Target: the bacterial tRNA uridine 5-carboxymethylaminomethyl modification enzyme GidA (possibly only one domain of it), MVENQIKYEGYIKRQLEEIEKYRRNEDTALPSDMDYDSIKALSSEVIQKLSDHRPETIGQASRLQGVTPASISILLVYLKTYKR
Starting binder, a 90-residue minibinder: SEALAQRFVDEVEAKFGELSDQTKNDLRGFVVALLDALESARENNEDTDINLLLFFEADGVENVIEFDVTIEPGQTKEEVIDQFIASVRQ

Folding the sequences together gives this model.
């Protein structure tokens, strides 16, 4: 068994999991009336995917093909200023 | 602006490595979103706290930057983006 290598990789994985907990957005709700067409920071492909699928949460959105991780961060910024 | 978005992209690339064209476009979009948040803060005369993770790939490796920045109505666009660049440099 590669003890030091496996322990070090386990430590790194745990640190990444803790970071993911701080960005825990999987259950963050997406407003059902969100106007994705107005979010010009998103690509046309991402806008179409979000508009077509109408995911209920950030987690569901993140699993759509073509929705990049950076696109999720963009969406989260707009959610900070979303009214209602 | 386009120049501010380019500065942000350049700083990310300088710190983390080569970015694909798609990643650069996504990061430019992120800057646009931050500037839109500034406009919203101005319209509402309220601070906006941006606490989130930005994920991107550089040189084939996934990276993450954590942002914990407050956007205030009185800031210039340049001041806002400089705060995020400072986080990239850490």
């Amino acid at each position: 068994m590669v003890e030091n290598q496996i322990k070090y990789e386990g430590y790194i994985k745990r640190q990444l999991e803790e970071i993911e907990k701080y960005r825990r957005n999987e259950d963050t709700a997406l407003p059902s009336d969100m106007d994705y067409d107005s979010i010009k920071a998103l690509s046309s492909e991402v806008i179409q995917k979000l508009s077509d699928h109408r995911p209920e949460t950030i987690g569901q959105a993140s699993r759509l093909q073509g929705v990049t991780p950076a696109s999720i961060s963009i969406l989260l910024v707009y959610l900070k200023t979303y009214k209602r | 602006s386009e120049a501010l978005a380019q500065r942000f992209v350049d700083e990310v690339e300088a710190k983390f490595g080569e970015l694909s064209d798609q990643t650069k476009n996504d990061l430019r979009g992120f800057v646009v979103a931050l500037l839109d948040a500034l406009e919203s803060a101005r319209e509402n005369n309220e601070d906006t706290d941006i606490n989130l993770l930005l994920f991107f790939e550089a040189d084939g490796v996934e990276n993450v930057i954590e942002f914990d920045v407050t956007i205030e109505p009185g800031q210039t666009k340049e001041e806002v983006i400089d705060q995020f660049i400072a986080s990239v440099r850490q």

Every structure and every effect on binding below is the expectation of a prediction model, not a measurement, and real binding may differ.

### Mutant 1: F30L, A37I

Q: On binder helix 2, Phe30 lies against target Ser73, Ile74 and Val77, while Ala37 only brushes Val77 and Thr81. How would you characterise the impact of F30L plus A37I on the bound state?

A: The bound state is predicted to be strongly destabilised, so the starting design remains the running best. The model finds no placement it trusts, leaving no new contacts to read. Losing the aromatic ring of Phe30 may contribute, but the two changes cannot be separated.

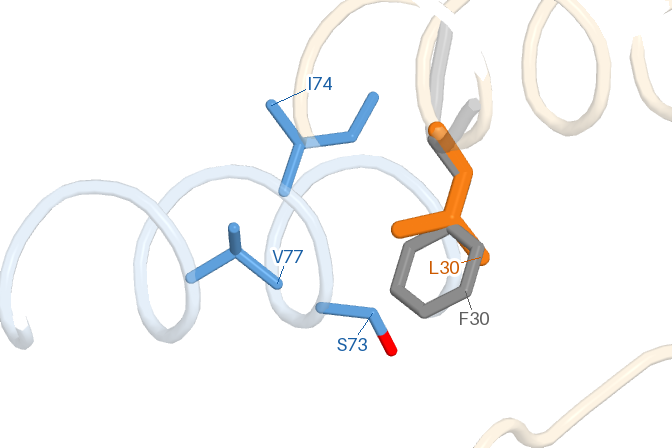
F30L on the binder, old side chain gray and new one orange, with target Ser73, Ile74 and Val77 in blue. Each close-up shows one of several predicted models, with close polar atoms joined by dashes; the text counts only contacts that most of the models share.

### Mutant 2: G29P, L53V

Q: Gly29, on helix 2, lightly touches target Ala41 and Ile74. Leu53, on strand 1, makes a backbone H-bond to target Ser73. Does G29P with L53V bring about stronger binding than that of the running best?

A: No, binding is predicted to weaken greatly, and neither change is kept. Pro29 rests on Ala41, and Val53 keeps the Ser73 bond while adding contact with Lys21. Elsewhere, binder Asp26 loses its H-bond to Thr68 and Leu54 leaves Ala70. Proline fits poorly inside a helix, which may be the cause.

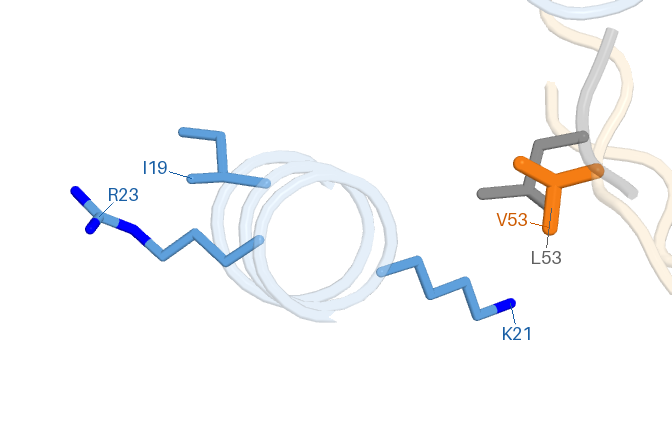
L53V on the binder, with target Ile19, Lys21 and Arg23.

### Mutant 3: D49Q, L53I

Q: Both positions are on strand 1. Asp49 makes a backbone H-bond to target Lys80, and Leu53 makes one to target Ser73. Good or bad for binding: D49Q together with L53I?

A: Bad, by the model's estimate, and the running best stands. Gln49 has only a faint contact with Lys80. Ile53 holds the Ser73 bond and also reaches Lys21. Swapping a negative side chain for a neutral one near the positive Lys80 may cost some attraction.

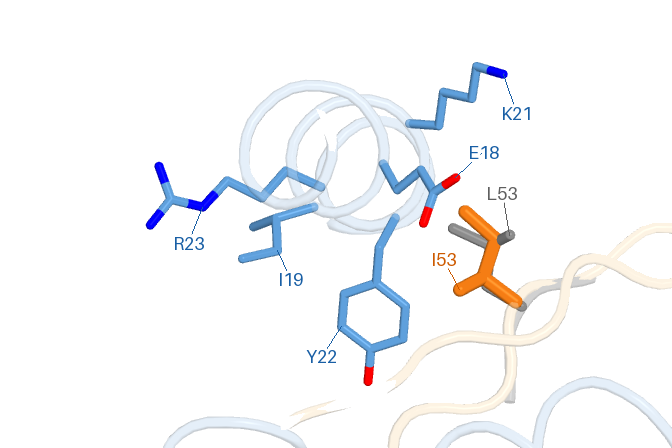
L53I on the binder, with target Glu18, Ile19, Lys21, Tyr22 and Arg23.

### Mutant 4: L53A, L54F, F55L, V64T

Q: On strand 1, Leu53 has its backbone H-bond to target Ser73, Leu54 covers Ala70 and Phe55 covers Pro69. Val64, on strand 2, has no lasting target contact. How would you characterise the impact of L53A, L54F, F55L and V64T on the bound state?

A: The bound state is predicted to be essentially unaltered, and the running best is not replaced. Ala53 keeps the backbone bond, Phe54 spans Ala70 and Ser73, Leu55 grazes Pro69 and Ala70, and Thr64 still touches nothing steadily. Binder Ile50 gains Val77, while Asp26 loses its bond to Thr68. Gains and losses may roughly cancel.

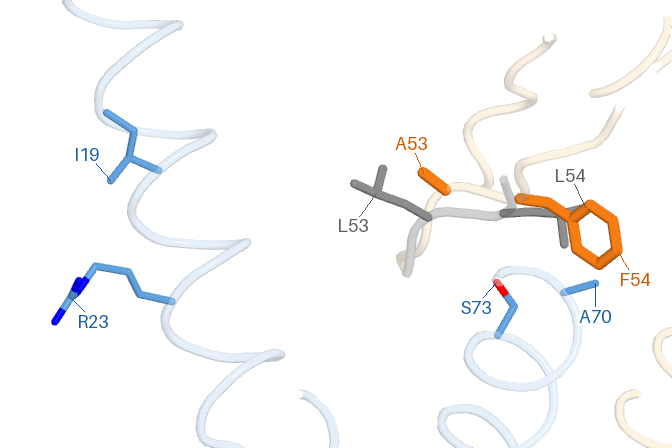
L53A and L54F on the binder, with target Ile19, Arg23, Ala70 and Ser73.

### Mutant 5: D49N, L52A

Q: On strand 1, Asp49 makes its backbone H-bond to target Lys80, and Leu52 lightly meets Ser73, Leu76 and Val77. Does D49N with L52A bring about stronger binding than that of the running best?

A: No, binding is predicted to weaken, and both changes are dropped. Asn49 only grazes Lys80, and Ala52 reaches nothing steadily, though binder Leu53 and Glu66 now touch Lys21. Alanine is probably too short to cover the hydrophobic Leu76 and Val77.

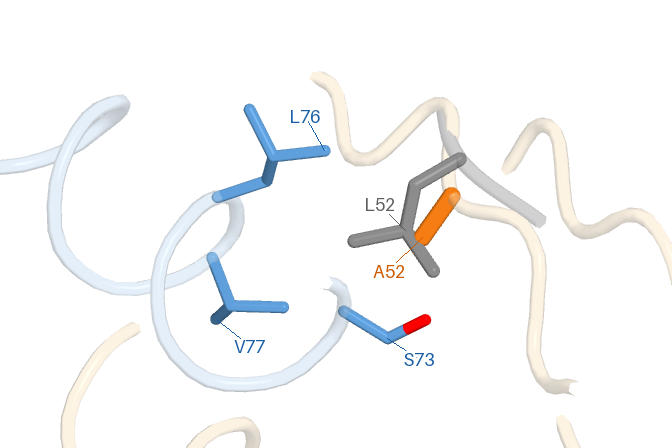
L52A on the binder, with target Ser73, Leu76 and Val77.

### Mutant 6: F30H, S40A

Q: On helix 2, Phe30 covers target Ser73, Ile74 and Val77, and Ser40 sits against Thr81. Good or bad for binding: F30H plus S40A?

A: Bad, the prediction says, so Phe30 and Ser40 stay. His30 meets Ala70, Ser73 and Ile74 but not Val77, and Ala40 still meets Thr81. Binder Leu34 also leaves Val77, and Asp26 loses its bond to Thr68. Histidine is aromatic but more polar than phenylalanine, so it may suit this greasy patch less well.

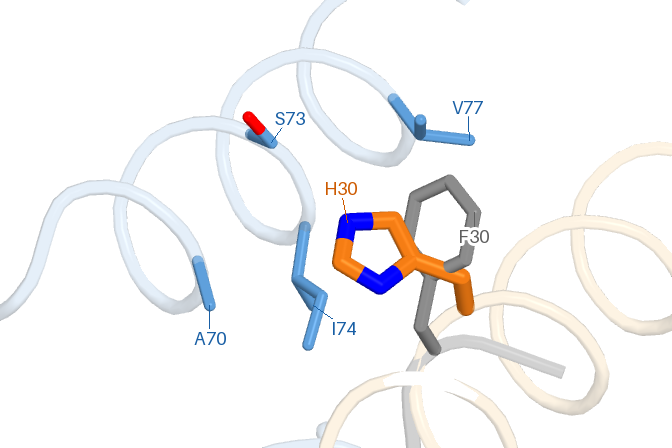
F30H on the binder, with target Ala70, Ser73, Ile74 and Val77.

### Mutant 7: N51D, F55T

Q: On strand 1, Asn51 has no steady target contact, and Phe55 covers target Pro69. How would you characterise the impact of N51D and F55T on the bound state?

A: The bound state is predicted to be stabilised, and both changes carry forward in a new running best. Asp51 forms a salt bridge with target Lys21. Thr55 stays on Pro69 and adds an H-bond to Tyr22, while binder Leu53 now meets Lys21 and Tyr22. The new polar and charged partners probably help, but the share of each change is unknown.

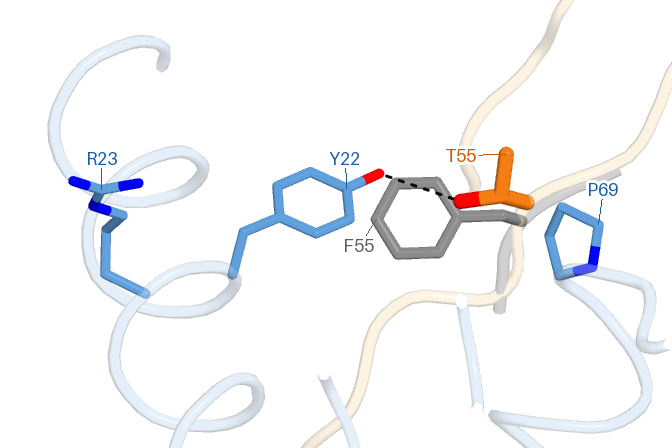
F55T on the binder, with target Tyr22, Arg23 and Pro69.

### Mutant 8: V32G, A37I, I50M, E66K

Q: On helix 2, Val32 covers target Ala41 and Ala37 brushes Val77 and Thr81. On strand 1, Ile50 brushes Val77 and Lys80. On strand 2, Glu66 pairs with Lys21, though Glu18, of like charge, is close. Does V32G, A37I, I50M and E66K together bring about stronger binding than that of the running best?

A: No, binding is predicted to weaken greatly, and the running best is unchanged. The model gives no dependable pose, so new contacts cannot be described. A positive Lys66 would face the positive Lys21, a likely penalty, but four changes came at once.

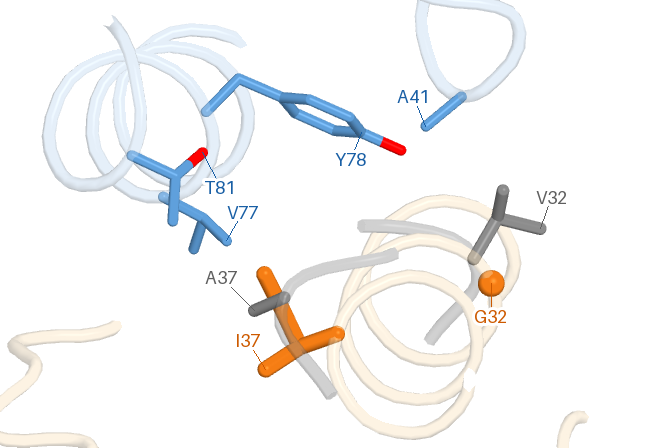
V32G and A37I on the binder, with target Ala41, Val77, Tyr78 and Thr81.

### Mutant 9: L52V, L53P, V61R, E62L

Q: On strand 1, Leu52 covers target Leu76, while Leu53 meets Lys21 and Tyr22 and makes its backbone H-bond to Ser73. On strand 2, Val61 and Glu62 have no steady contact. Good or bad for binding: L52V, L53P, V61R and E62L?

A: Good, by prediction, and all four join the running best. Val52 meets Leu76, Val77 and Lys80. Pro53 keeps the Ser73 bond and touches Leu76. Arg61 barely reaches Gln15, but Leu62 covers Glu18 and Ile19 and makes a backbone H-bond to Gln15. Asp51's salt bridge with Lys21 is lost. The added hydrophobic contact may outweigh that loss, though no single change can be credited.

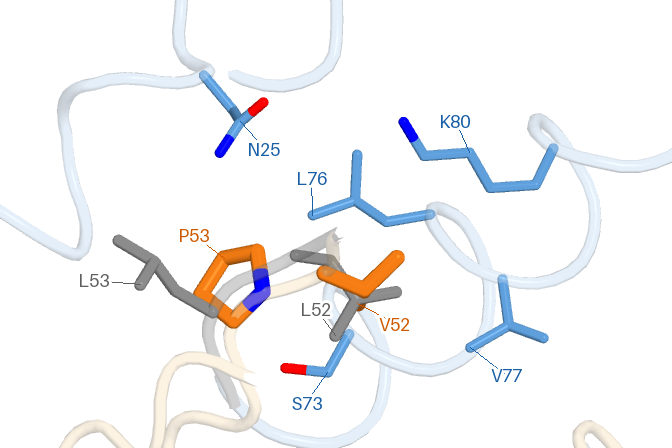
L52V and L53P, with the old binder laid onto the new pose and target Asn25, Ser73, Leu76, Val77 and Lys80 drawn.

### Mutant 10: A33R, D49E

Q: Ala33, on helix 2, sits against target Val77 and Tyr78. Asp49, on strand 1, now only grazes Lys80. How would you characterise the impact of A33R with D49E on the bound state?

A: The bound state is predicted to be strongly destabilised, and the running best holds. Arg33 touches Ile74, Val77 and Tyr78, and Glu49 still grazes Lys80, but binder Asp36 loses its H-bond and contact with Tyr78. A large charged side chain probably fits badly where small Ala33 sat.

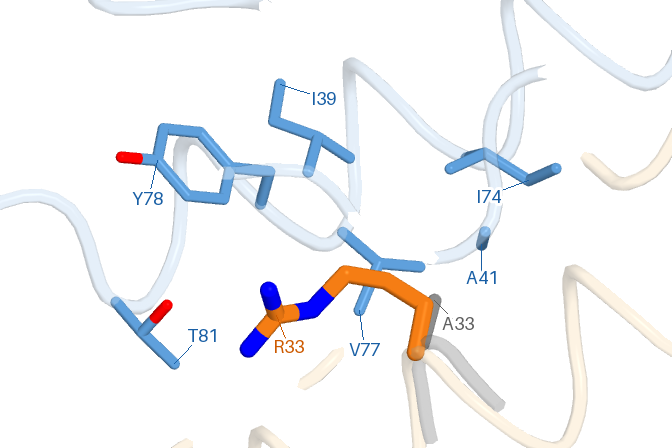
A33R on the binder, with target Ile39, Ala41, Ile74, Val77, Tyr78 and Thr81.

### Mutant 11: V32I, P53T

Q: Val32, on helix 2, covers target Ala41. Pro53, on strand 1, makes a backbone H-bond to Ser73 and touches Leu76. Does V32I plus P53T bring about stronger binding than that of the running best?

A: No, a large weakening is predicted, and Val32 and Pro53 remain. Ile32 still covers Ala41. Thr53 gains an H-bond to Lys21 but gives up both Ser73 and Leu76, and binder Leu62 leaves Glu18. One new polar contact may not repay those losses.

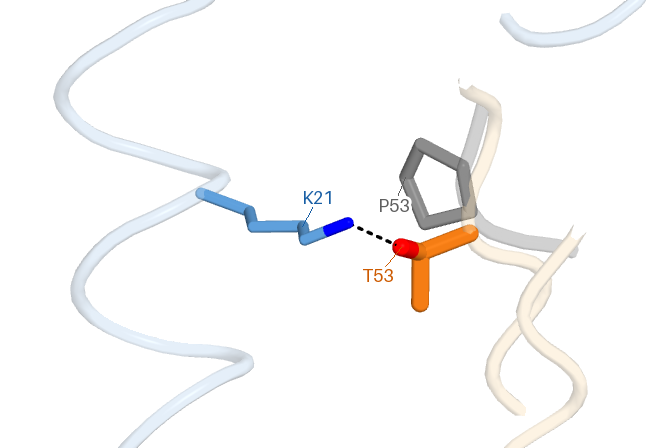
P53T, with the old binder laid onto the new pose and target Lys21 drawn.

### Mutant 12: D26N, I50T, D51N, E66Q

Q: On helix 2, Asp26 H-bonds to target Thr68 and touches Ala70. On strand 1, Ile50 covers Val77 and Lys80, and Asp51 grazes Lys80. On strand 2, Glu66 forms salt bridges with Lys21 and Arg24. Good or bad for binding: D26N, I50T, D51N and E66Q?

A: Bad, and the predicted loss is large, so none is adopted. Asn26 keeps both contacts and Asn51 still grazes Lys80. Thr50, however, touches nothing steadily, and Gln66 meets Lys21 without a salt bridge. Lost hydrophobic contact at 50 and lost charge at 66 are the likeliest costs.

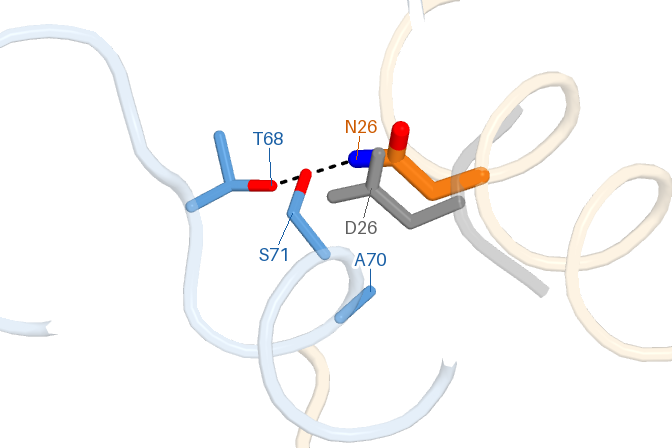
D26N on the binder, with target Thr68, Ala70 and Ser71.

### Mutant 13: N44E, E66I

Q: Asn44, on helix 2, brushes target Lys83. Glu66, on strand 2, holds salt bridges with Lys21 and Arg24. How would you characterise the impact of N44E and E66I on the bound state?

A: The bound state is predicted to be strongly destabilised, and the running best is retained. Glu44 gains a salt bridge with Lys83, and binder Asp51 regains one with Lys21. Ile66 leaves both of its basic partners and sits on Glu18 instead. An uncharged side chain cannot replace Glu66's charge pairing, a plausible reason for the loss.

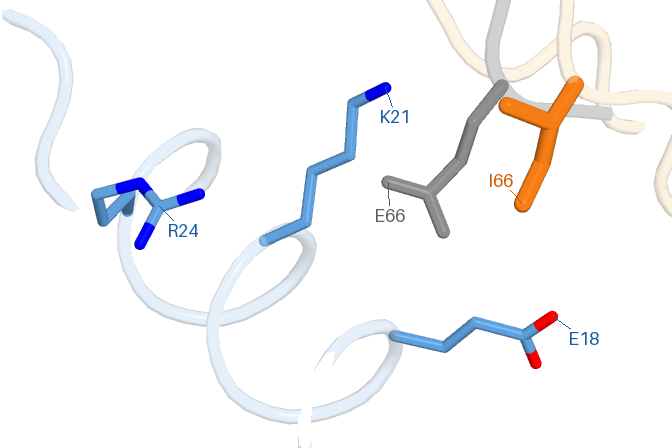
E66I on the binder, with target Glu18, Lys21 and Arg24.

### Mutant 14: L34F, S40G, V52L, L62R

Q: On helix 2, Leu34 covers target Val77 and Ser40 meets Thr81. On strand 1, Val52 covers Leu76, Val77 and Lys80. On strand 2, Leu62 meets Glu18 and Ile19 and makes a backbone H-bond to Gln15. Does L34F, S40G, V52L and L62R bring about stronger binding than that of the running best?

A: No, binding is predicted to weaken greatly, and all four are set aside. Phe34 still covers Val77, and Leu52 keeps Leu76 and Val77 but not Lys80. Gly40 and Arg62 have no steady contact. Replacing a hydrophobic side chain with a charged one at 62 may explain part of this.

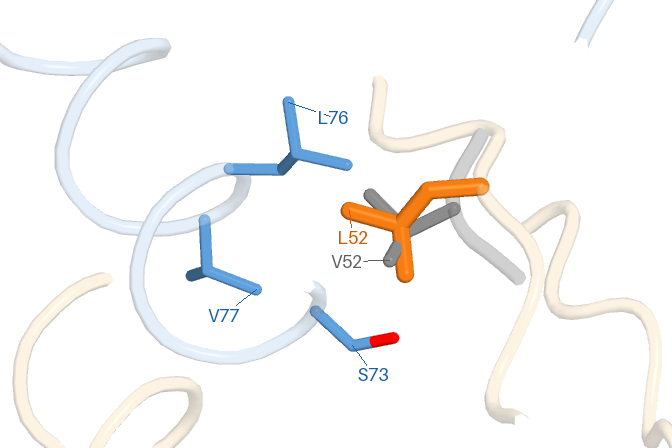
V52L, with the old binder laid onto the new pose and target Ser73, Leu76 and Val77 drawn.

### Mutant 15: L34F, T55F, L62M, N63L

Q: Leu34, on helix 2, covers target Val77. Thr55, on strand 1, touches Tyr22 and Pro69 and has backbone H-bonds to Ala70 and Ser73. On strand 2, Leu62 meets Gln15, Glu18 and Ile19, and Asn63 grazes Glu18. Good or bad for binding: L34F, T55F, L62M and N63L?

A: Bad, with a large predicted loss, so the running best is kept. Phe34 holds Val77, and Phe55 keeps every old contact and adds Lys21. Met62 moves to Tyr22 and Pro69, Leu63 still grazes Glu18, and binder Val64 loses Glu18 and Lys21. The losses on strand 2 may matter, but the contacts do not fully explain the size of the drop.

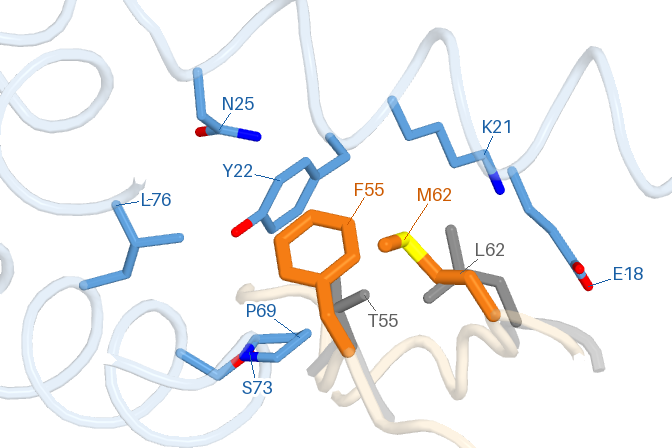
T55F and L62M on the binder, with target Glu18, Lys21, Tyr22, Asn25, Pro69, Ser73 and Leu76.

### Mutant 16: V32I, A33M, L54Y, V64E

Q: On helix 2, Val32 covers target Ala41 and Ala33 meets Val77 and Tyr78. Leu54, on strand 1, grazes Ser73. Val64, on strand 2, touches Glu18 and Lys21 and makes a backbone H-bond to Glu18. How would you characterise the impact of V32I, A33M, L54Y and V64E on the bound state?

A: The bound state is predicted to be strongly destabilised, and nothing carries over. Met33 meets Ile74 and Val77, and Tyr54 meets Ala70 and Ser73, but Ile32 and Glu64 have no steady contact. Asp26 and Asp36 also lose their H-bonds. Glu64 would bring negative charge towards the negative Glu18, a likely source of repulsion.

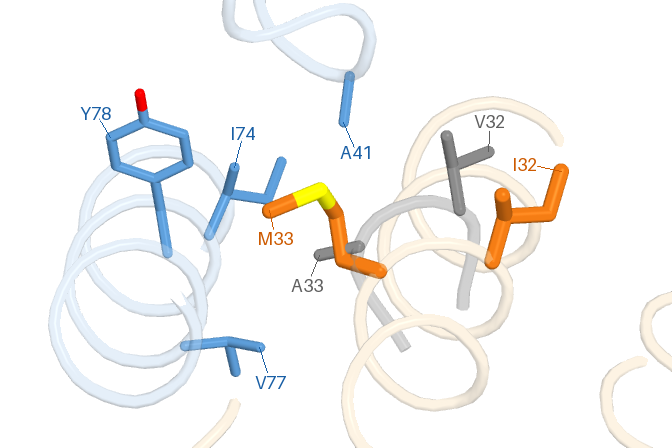
V32I and A33M on the binder, with target Ala41, Ile74, Val77 and Tyr78.

### Mutant 17: D26R, L34F, D36E, L54S

Q: On helix 2, Asp26 H-bonds to target Thr68 and touches Ala70, Leu34 covers Val77, and Asp36 H-bonds to Tyr78. Leu54, on strand 1, grazes Ser73. Does D26R, L34F, D36E and L54S bring about stronger binding than that of the running best?

A: No, binding is predicted to weaken greatly, and the running best stands. The binder adopts a different pose. Arg26 H-bonds to the backbone of Ala41 and touches Ser43, Phe34 keeps Val77, Glu36 only grazes Thr81, and Ser54 H-bonds to Glu18. Reversing the charge at 26 may favour the shift, but the other changes could too.

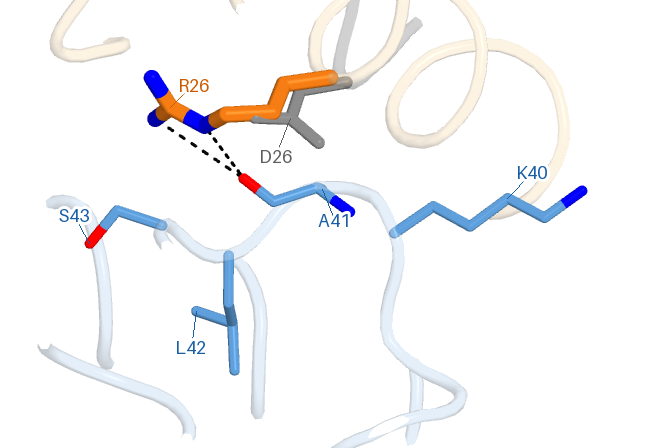
D26R, with the old binder laid onto the new pose and target Lys40, Ala41, Leu42 and Ser43 drawn.

### What this target wants

The overall best is the design from mutant 9, carrying N51D, L52V, L53P, F55T, V61R and E62L, and predicted to bind far better than the start: SEALAQRFVDEVEAKFGELSDQTKNDLRGFVVALLDALESARENNEDTDIDVPLTFEADGRLNVIEFDVTIEPGQTKEEVIDQFIASVRQ

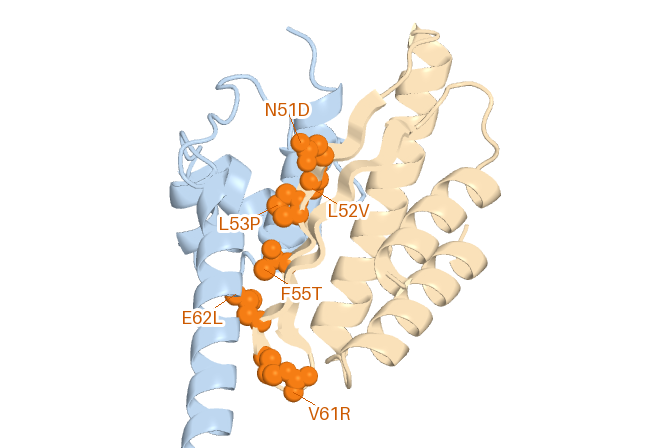
The whole final complex, target pale blue and binder pale orange, with the changed side chains as orange spheres.

The predictions favor a helix 2 with a hydrophobic face. Phe30 and Leu34 cover target Val77, with Phe30 also on Ser73 and Ile74. Leucine and histidine at 30 both came in losing mutants, as did phenylalanine at 34 each time. Val32 and small Ala33 are best left alone, and so are Asp26 and Asp36, which H-bond to Thr68 and Tyr78.

On strand 1, they favor hydrophobic side chains at 50 and 52, facing Val77 and Lys80. Position 53 mainly offers its backbone to Ser73, and proline is the best choice seen. Threonine at 55 suits Tyr22 and Pro69. Asp51 is less certain, since its salt bridge with Lys21 is absent from the final design.

On strand 2, they favor leucine at 62, valine at 64 and a negative charge at 66, where Glu66 pairs with Lys21 and Arg24. Lysine, glutamine and isoleucine at 66 all came in mutants with large predicted losses.

What to avoid, then, is charge at 33, 62 or 64, and loss of the negative charge at 66. A new salt bridge or H-bond is no guarantee either, as N44E and P53T show. Most of these changes were made in groups, so each lesson is a leaning rather than a proof.